# Nanobody design against a DUF1492 domain-containing protein

The target is a DUF1492 domain-containing protein.

Target sequence: MTTKEYLSQVYLLSVRVRTKQQQAAELRNNISGVSGIDYSGIKVQVTPTPKMQDSIDRLISLEELIAQEILELEQKKEKIVNQINRLRSPLHIQILKMRYIDFLGWEKIAKQTKYSTRQIYRLHQNAIREFQERNKI

Starting nanobody, numbered sequentially along the chain: QVQLQESGGGLVQAGGSLRLSCVASGRTISDDLTVWFRQAPGKERKFVAAIFRTKTYYAESVKGRFTISRDNAKNTVHLQMNSLKPEDTAVYYCHSLLVLDTPDYWGKGTQVTVSS

A model of the two together, with the target as the first chain:
């Protein structure tokens, strides 16, 4: 695993969480839309069919998985932030946090730090080398 | 507007117990993932325990000593801390979020000091 791949774990896990959140939200809306429909002015409570019960079970399991993955994300984020904070260069710390913790694109990092994009790419290379040195990753 | 308020911290001798509370206002947190973190001075913030519905999660360092629970009637999450050690000295923070959306809320923290 390269250093950039290691630092990218926070982003990749966050995308996984977001994707599952979208799945769960869609599944929940589909279940709620069916179960709460009032066709006669009288709300009828419906016993779930086997297929509807399977969907409810899938939603519950998916939400529990999302909770577990959010906890993994938070713990991975704290570990990597700690490793970034071991660097001696405040600028290298800032660049790595902006890129790998805040998920900013290179143009936005350049704009906020008032460096050119070319300067940011070089600073990032130097920051990666310092990270490797300090953390042996 | 959602607010989290931690309470129950204090000074206790090693081997003693404390019960922390995280009370939420502005939103019901009964379906939230609620997490306790702690941060000792000059150290990184660390995971302690979490609750989601009936599921509970603990850091290895606190398993068997700490218990997280929820009182939905009071919109409150508790952390019962038993067999406290000096290593448990930290500011304890409550953190709460919906698992289907990522806006999250933090409390201001409560100090726990364990004397030897």
């Amino acid at each position: 695993m390269t250093t950039k791949e290691y630092l990218s774990q926070v982003y990749l896990l966050s995308v996984r969480v977001r994707t599952k959140q979208q799945q769960a939200a869609e599944l929940r809306n589909n279940i709620s839309g069916v179960s709460g429909i009032d066709y006669s002015g009288i709300k009828v409570q419906v016993t779930p069919t086997p297929k509807m019960q399977d969907s409810i079970d899938r939603l519950i399991s998916l939400e529990e998985l999302i909770a577990q993955e959010i906890l993994e994300l938070e713990q991975k984020k704290e570990k990597i932030v700690n490793q970034i904070n071991r660097l001696r260069s405040p600028l290298h710390i800032q660049i790595l946090k902006m890129r790998y913790i805040d998920f900013l694109g290179w143009e936005k990092i350049a704009k906020q730090t008032k460096y050119s994009t070319r300067q940011i790419y070089r600073l990032h290379q130097n920051a990666i080398r310092e990270f490797q040195e300090r953390n042996k990753i | 507007q959602v607010q989290l308020q931690e309470s129950g911290g204090g000074l206790v001798q090693a081997g003693g117990s404390l019960r922390l509370s995280c009370v939420a206002s502005g939103r019901t947190i009964s379906d939230d993932l609620t997490v306790w973190f702690r941060q000792a001075p000059g150290k990184e913030r660390k995971f302690v325990a979490a609750i989601f519905r009936t599921k509970t999660y603990y850091a290895e360092s606190v398993k068997g000593r700490f218990t997280i629970s929820r009182d939905n009637a009071k919109n409150t999450v508790h952390l019962q801390m038993n067999s406290l050690k000096p290593e448990d000295t930290a500011v304890y923070y409550c953190h709460s979020l919906l698992v289907l959306d990522t806006p999250d809320y933090w409390g201001k923290g409560t100090q726990v000091t364990v004397s030897s």

Nothing here is measured in a lab: every structure and outcome comes from computational prediction.

## Trial 1: Phe52Trp and Asp101Gly

Predicted affinity decreases sharply with Phe52Trp and Asp101Gly, taking the starting nanobody as the working design. The binder's Phe52, in CDR2, lies against target Glu63, Glu64 and Ala67, while its Asp101, in CDR3, only grazes target Gln21. The variant cannot be placed on the target with confidence. The larger indole may not fit, or glycine may loosen CDR3, but the two effects cannot be separated.

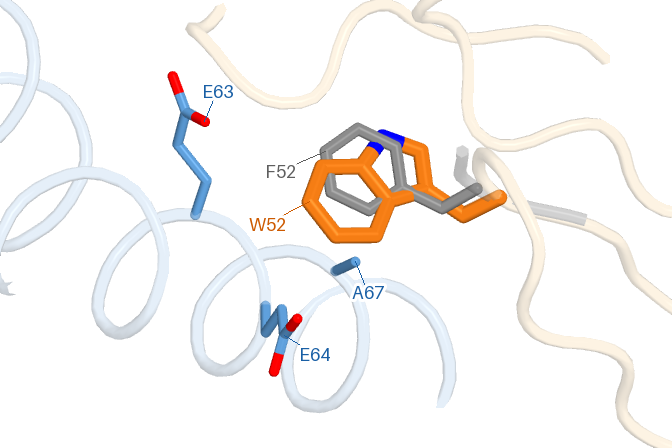
Phe52Trp beside target Glu63, Glu64 and Ala67, with the old side chain in gray, the new one in orange and target residues in blue. The close-ups each come from a single predicted structure, whose polar contacts are dashed; the text goes by what most predictions agree on, which may be fewer bonds.

## Trial 2: Tyr57Phe

The binder bearing Tyr57Phe is predicted to perform much like the working design. Either ring at this CDR2 position rests on target Leu71. That contact is hydrophobic, so the tyrosine hydroxyl appears to add little. With no clear gain, Tyr57 stays.

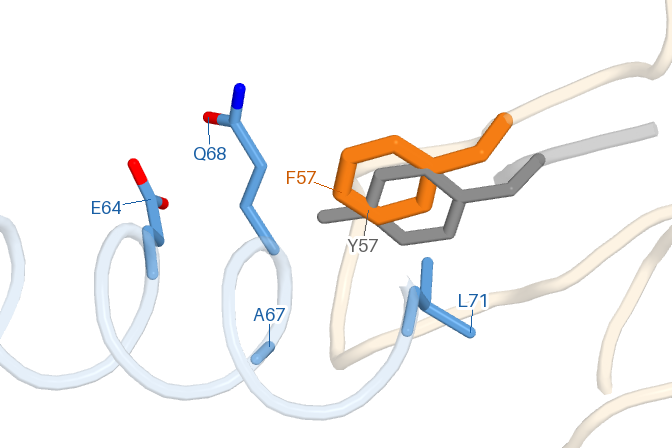
Tyr57Phe with target Glu64, Ala67, Gln68 and Leu71.

## Trial 3: Tyr57Asn, Leu100Ala and Asp101Ser

The variant with Tyr57Asn, Leu100Ala and Asp101Ser is predicted to be a stronger binder than the working design. Asn57 still meets target Leu71, so that contact needs no ring. In CDR3, Leu100 presses on target Gln21 and Ala24, whereas Ala100 only brushes them, along with Arg28 and Glu63. Ser101 gives up the aspartate's charge and its faint contact with Gln21.

Contacts also shift elsewhere. The binder's framework Glu44 gains packing on target Val81 and a hydrogen bond to Asn85, while binder Asp31 comes close to the like-charged target Glu63. Binder Arg45 loses its salt bridge to target Glu78, and binder Val35 and Lys55 lose their packing on target Leu71 and Glu64, respectively. The smaller side chains may let the nanobody settle differently, though this trial credits none individually. All three replacements enter the working design.

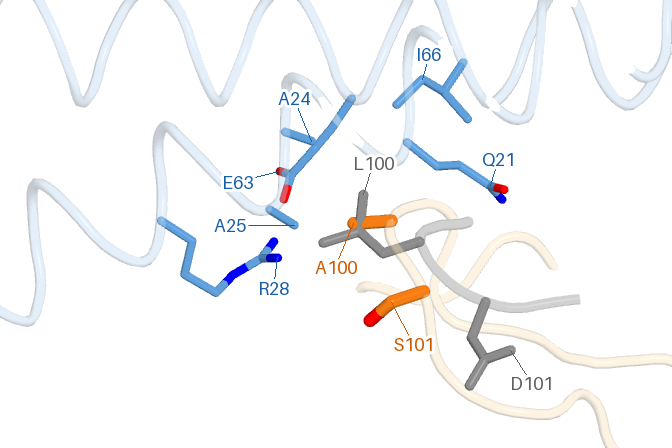
Leu100Ala and Asp101Ser with target Gln21, Ala24, Ala25, Arg28, Glu63 and Ile66.

## Trial 4: Val99Leu and Ala100Ser

For Val99Leu with Ala100Ser, predicted binding is far lower than for the working design. The binder's Val99 anchors CDR3: its backbone hydrogen-bonds to target Gln21, and it nestles among Glu63, Ile66, Ala67 and Ile70. Neighboring Ala100 makes only light contacts. No reliable complex emerges for the variant. Leucine may be too long for the space valine fills, although serine could share the blame, and neither is kept.

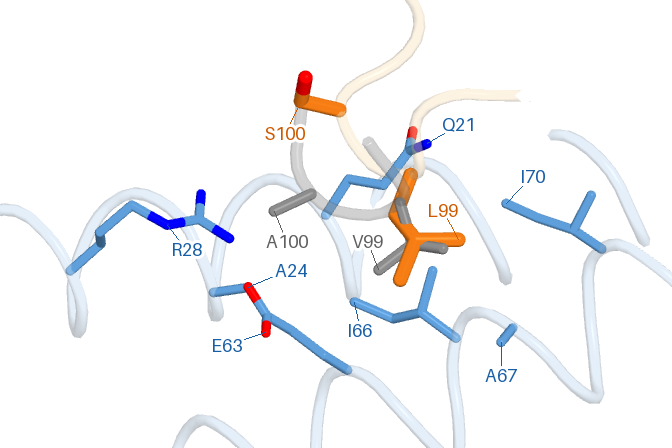
Val99Leu and Ala100Ser with target Gln21, Ala24, Arg28, Glu63, Ile66, Ala67 and Ile70.

## Trial 5: Phe52Glu, Lys55Arg and Ala100Pro

The predicted effect of Phe52Glu, Lys55Arg and Ala100Pro is greatly reduced target engagement. In the working design, Phe52 covers target Glu63, Glu64 and Ala67, and CDR2 Lys55 forms a salt bridge with Glu64. The variant's placement is too uncertain to read new contacts. A glutamate facing two target glutamates is a plausible source of repulsion, but arginine also changes the reach of the positive charge, and proline constrains the CDR3 backbone. All three are dropped.

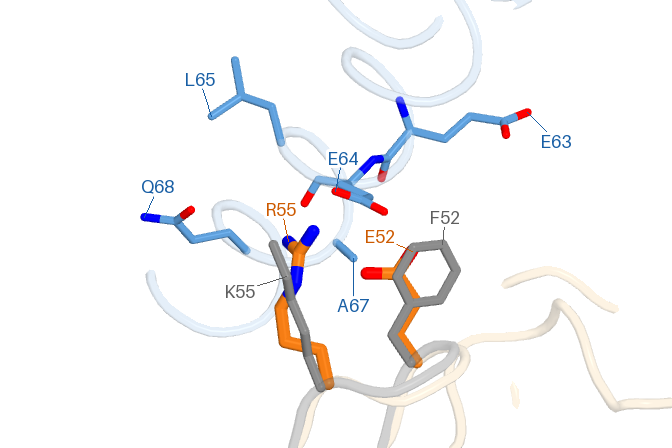
Phe52Glu and Lys55Arg, with the variant laid onto the working design's pose, near target Glu63, Glu64, Leu65, Ala67 and Gln68.

## Trial 6: Arg53Tyr

Modelled affinity after Arg53Tyr falls far below that of the working design. The binder's Arg53, in CDR2, forms salt bridges with target Glu63 and Glu64 and hydrogen-bonds to the backbone of Ile60. With tyrosine, no dependable binding mode is found. A neutral ring cannot pair with the carboxylates as a guanidinium does, which suggests that this acidic patch needs the positive charge. Arg53 stays.

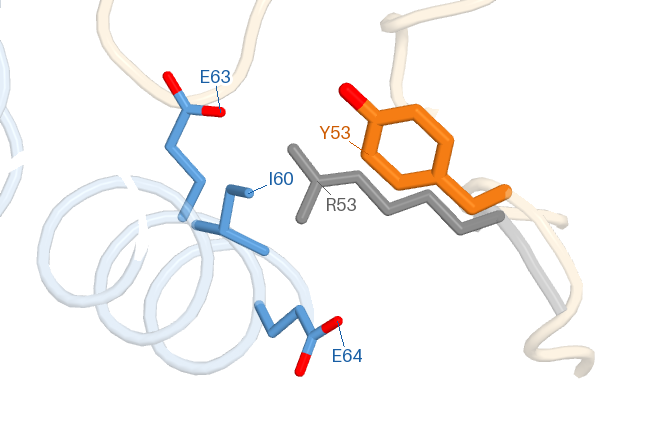
Arg53Tyr with target Ile60, Glu63 and Glu64.

## Trial 7: Phe52Leu and Arg53Asn

The binder bearing Phe52Leu and Arg53Asn is predicted to underperform the working design by a wide margin. Both original residues engage target Glu63 and Glu64, and the variant has no trustworthy pose. Leucine lacks the flat face of Phe52, while asparagine lacks the length and charge of Arg53. Given trial 6, losing the arginine might be enough, so little can be concluded about leucine. Neither is retained.

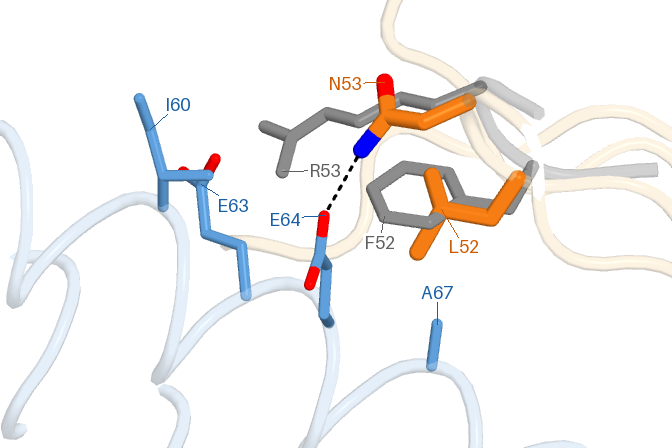
Phe52Leu and Arg53Asn with target Ile60, Glu63, Glu64 and Ala67.

## Trial 8: Ala50Gln

Built from the working design, the Ala50Gln variant is expected to be much the weaker binder. Both alanine and glutamine at this CDR2 position contact target Leu71, and framework Phe47 now joins them. However, binder Leu33 loses Leu71, binder Val99 loses target Ile70, and binder Glu44 loses its hydrogen bond to target Asn85. The longer side chain probably acts as a wedge that displaces neighboring contacts. Ala50 remains.

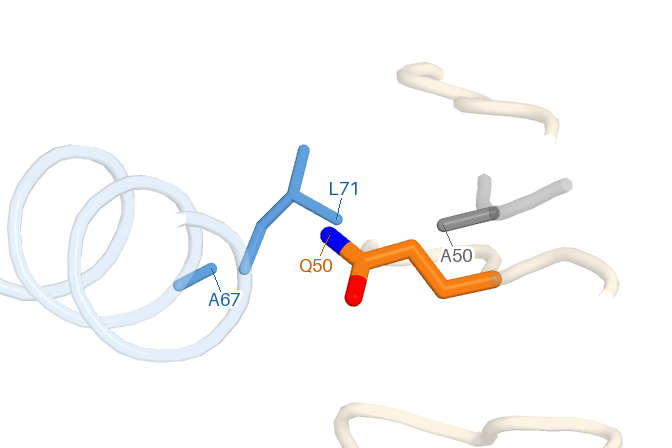
Ala50Gln with target Ala67 and Leu71.

## Trial 9: Leu33Val, Phe52Met and Ala100Gly

For Leu33Val, Phe52Met and Ala100Gly together, computed binding is far lower. The binder's Leu33, in CDR1, spans a hydrophobic patch formed by target Ala67, Ile70 and Leu71, and Phe52 shares Ala67 with it. The variant's position on the target is unresolved. Valine shortens the reach, methionine exchanges a rigid ring for a flexible chain, and glycine frees the CDR3 backbone. Any of these could contribute, and the working design is unchanged.

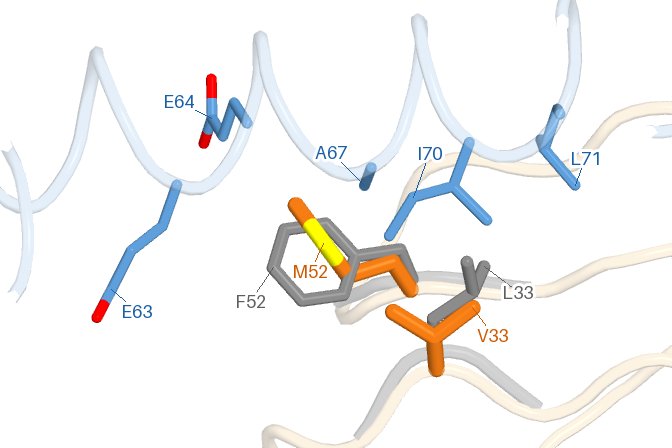
Leu33Val and Phe52Met, with the variant superposed on the working design's pose, near target Glu63, Glu64, Ala67, Ile70 and Leu71.

## Trial 10: Thr54Gly and Leu97Met

With Thr54Gly and Leu97Met, predicted target engagement improves over the working design. Binder position 54, in CDR2, has no consistent target contact before or after. In CDR3, Leu97 just reaches target Ile70, and Met97 makes no lasting contact. Binder Leu33 also loses its packing on target Ala67. These contacts do not explain the gain. Glycine might ease the turn next to Arg53, but neither replacement is tested alone. Both are carried forward.

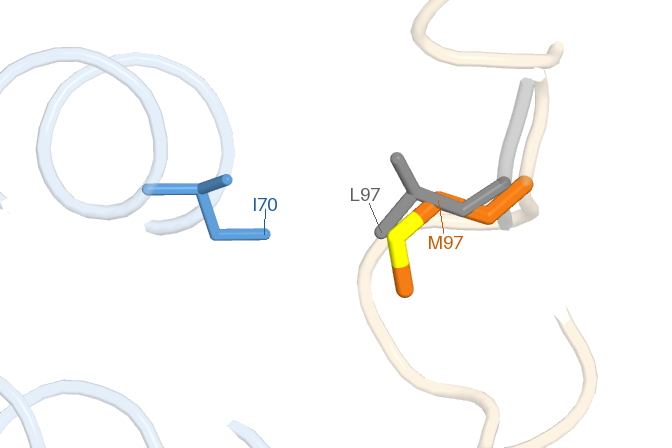
Leu97Met with target Ile70.

## Trial 11: Leu33Ile

Predicted affinity drops steeply with Leu33Ile, relative to the working design. The binder's Leu33 sits against target Ile70 and Leu71, and the isoleucine variant yields no credible complex. The two side chains have the same size and similar hydrophobicity, so shape is the likely issue. Isoleucine branches next to the backbone, as does the valine of trial 9, which may spoil the fit or the CDR1 conformation. Leu33 stays.

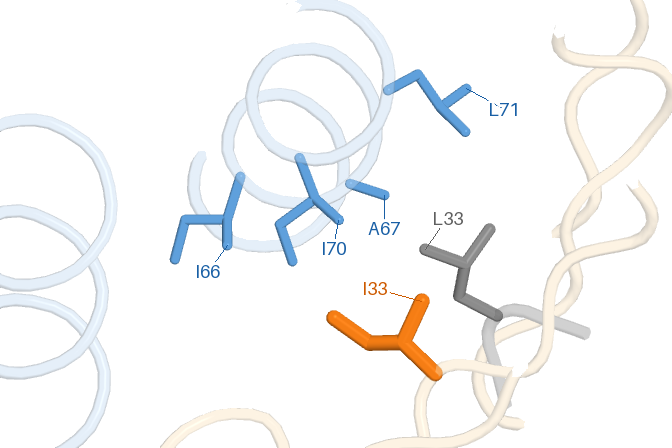
Leu33Ile with target Ile66, Ala67, Ile70 and Leu71.

## Trial 12: Ala100Leu

The binder bearing Ala100Leu is predicted to fall far short of the working design. Ala100 skims target Gln21 and Ala24, whereas the restored leucine packs against Ala24 and Glu63. Binder Phe47 also gains contact with target Gln75. The extra contact is no benefit, perhaps because the bulk keeps CDR3 from seating well. This supports a role for Leu100Ala in trial 3, although the surrounding sequence now differs. Ala100 is kept.

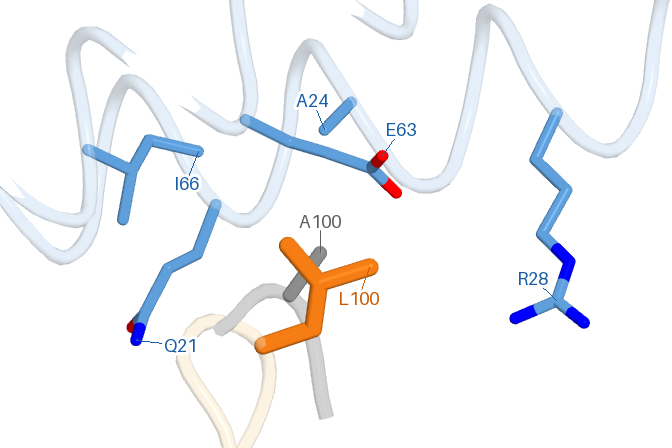
Ala100Leu with target Gln21, Ala24, Arg28, Glu63 and Ile66.

## Trial 13: Ala100Ser

The Ala100Ser variant is modelled as a weaker binder than the working design, by a smaller margin than leucine. Serine keeps the light contacts with target Gln21 and Ala24 and adds equally faint ones with Ala25, Arg28 and Glu63. Binder Asn57 gains a hydrogen bond to target Gln75. The serine hydroxyl shows no hydrogen bond to the target, so it may shed water without compensation. Position 100 appears to prefer a side chain both small and nonpolar, and alanine remains.

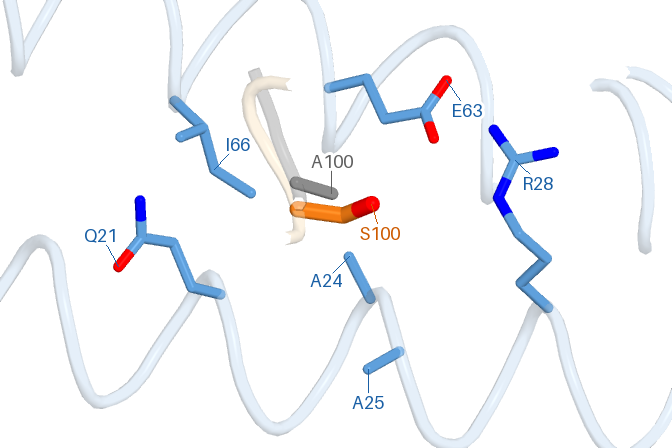
Ala100Ser with target Gln21, Ala24, Ala25, Arg28, Glu63 and Ile66.

## Trial 14: Ala50Leu

For Ala50Leu, expected binding is much lower than for the working design. Leucine, like alanine, meets target Leu71, but binder Leu33 again loses that residue. In the framework, Lys46 loses its packing on target Glu78, and Phe47 loses its backbone hydrogen bond to it. New contacts from Phe47 to target Glu74 and from Arg53 to target Glu64 do not compensate. Since polar glutamine and nonpolar leucine both do poorly, size is the likely limit. Ala50 stays.

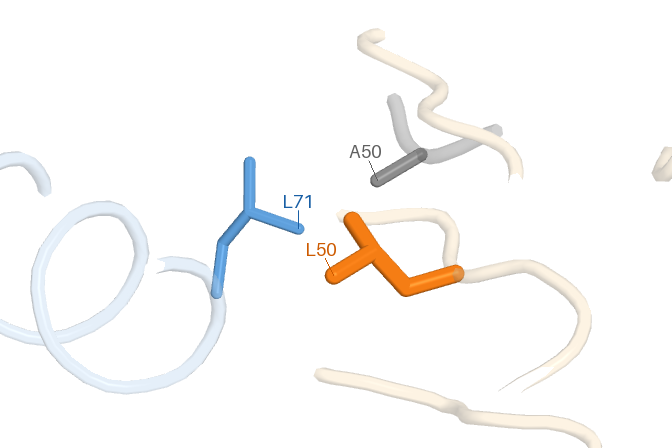
Ala50Leu with target Leu71.

## Trial 15: Arg53His

The computed effect of Arg53His is a large reduction in target engagement. In the working design, Arg53 pairs with target Glu63 and hydrogen-bonds to the Ile60 backbone. The histidine variant cannot be positioned reliably. Histidine is shorter and mostly uncharged at neutral pH, so, like tyrosine and asparagine, it probably cannot reproduce these interactions. Arg53 is retained.

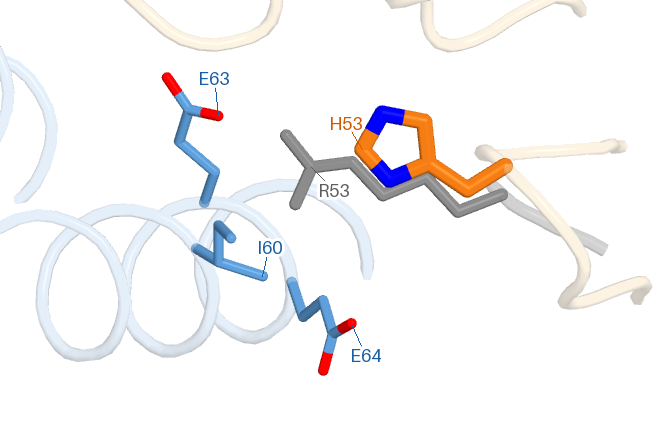
Arg53His with target Ile60, Glu63 and Glu64.

## Trial 16: Val35Thr

Predicted affinity increases with Val35Thr, relative to the working design. This CDR1 position is only marginally in contact with target Leu71, before and after. Threonine keeps valine's branched shape while exchanging a methyl for a hydroxyl. No new target contact accounts for the gain, which may arise within the nanobody. The replacement is carried forward.

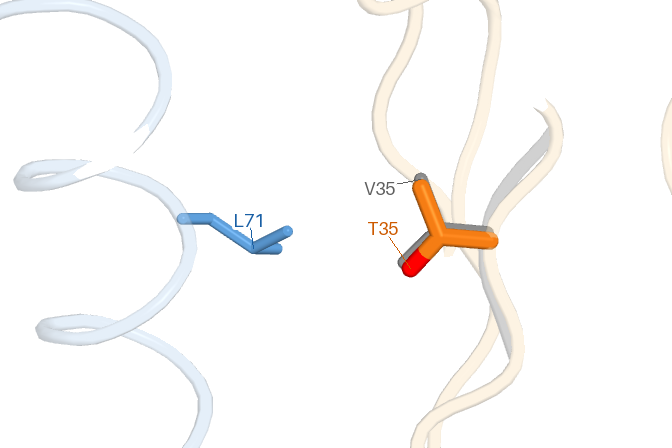
Val35Thr with target Leu71.

## The final design

The best design carries Val35Thr, Thr54Gly, Tyr57Asn, Leu97Met, Leu100Ala and Asp101Ser. It is predicted to bind far better than the starting nanobody, with a confidently modelled interface.

Final sequence: QVQLQESGGGLVQAGGSLRLSCVASGRTISDDLTTWFRQAPGKERKFVAAIFRGKTNYAESVKGRFTISRDNAKNTVHLQMNSLKPEDTAVYYCHSMLVASTPDYWGKGTQVTVSS

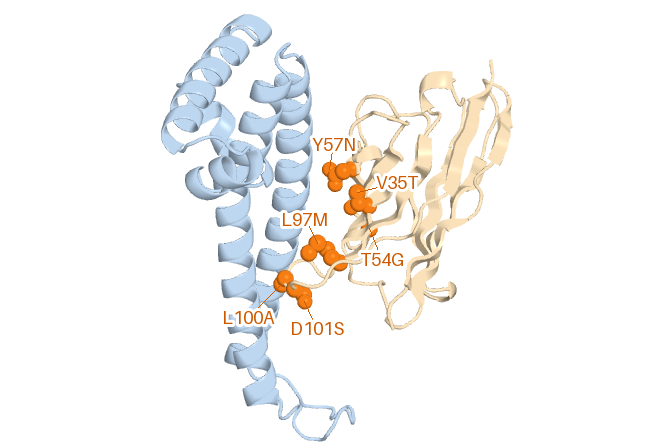
The whole final complex, with the target in pale blue, the binder in pale orange and the side chains that differ from the start as orange spheres.

## What this target wants from a binder

The predictions favor closely fitted side chains around the helical patch of target Ile66, Ala67, Ile70 and Leu71. Binder Leu33 covers Ile70 and Leu71, and even isoleucine substitutes poorly. Position 50 favors alanine against Leu71, while position 57 needs no aromatic ring. Val99 contacts Ile66, Ala67 and Ile70 and hydrogen-bonds through its backbone to target Gln21. Next to it, position 100 favors alanine over leucine or serine.

At target Glu63 and Glu64, the predictions favor positive charge, most clearly Arg53, with Lys55 pairing with Glu64 and Phe52 lying alongside. Phe52, Lys55 and Val99 are replaced only in combinations, all unfavorable, so their individual requirements are less certain.

The framework extends the modelled interface, though no trial replaces these residues. Binder Phe37 meets target Glu74, Lys46 and Phe47 engage target Glu78, and Glu44 contacts target Val81, Asn85 and Lys97.

The changes to avoid are added bulk at binder positions 50 and 100, branching near the backbone at 33, and loss of the arginine at 53. The predicted gains come with replacements at lightly contacting or peripheral positions, leaving the central contact residues in place.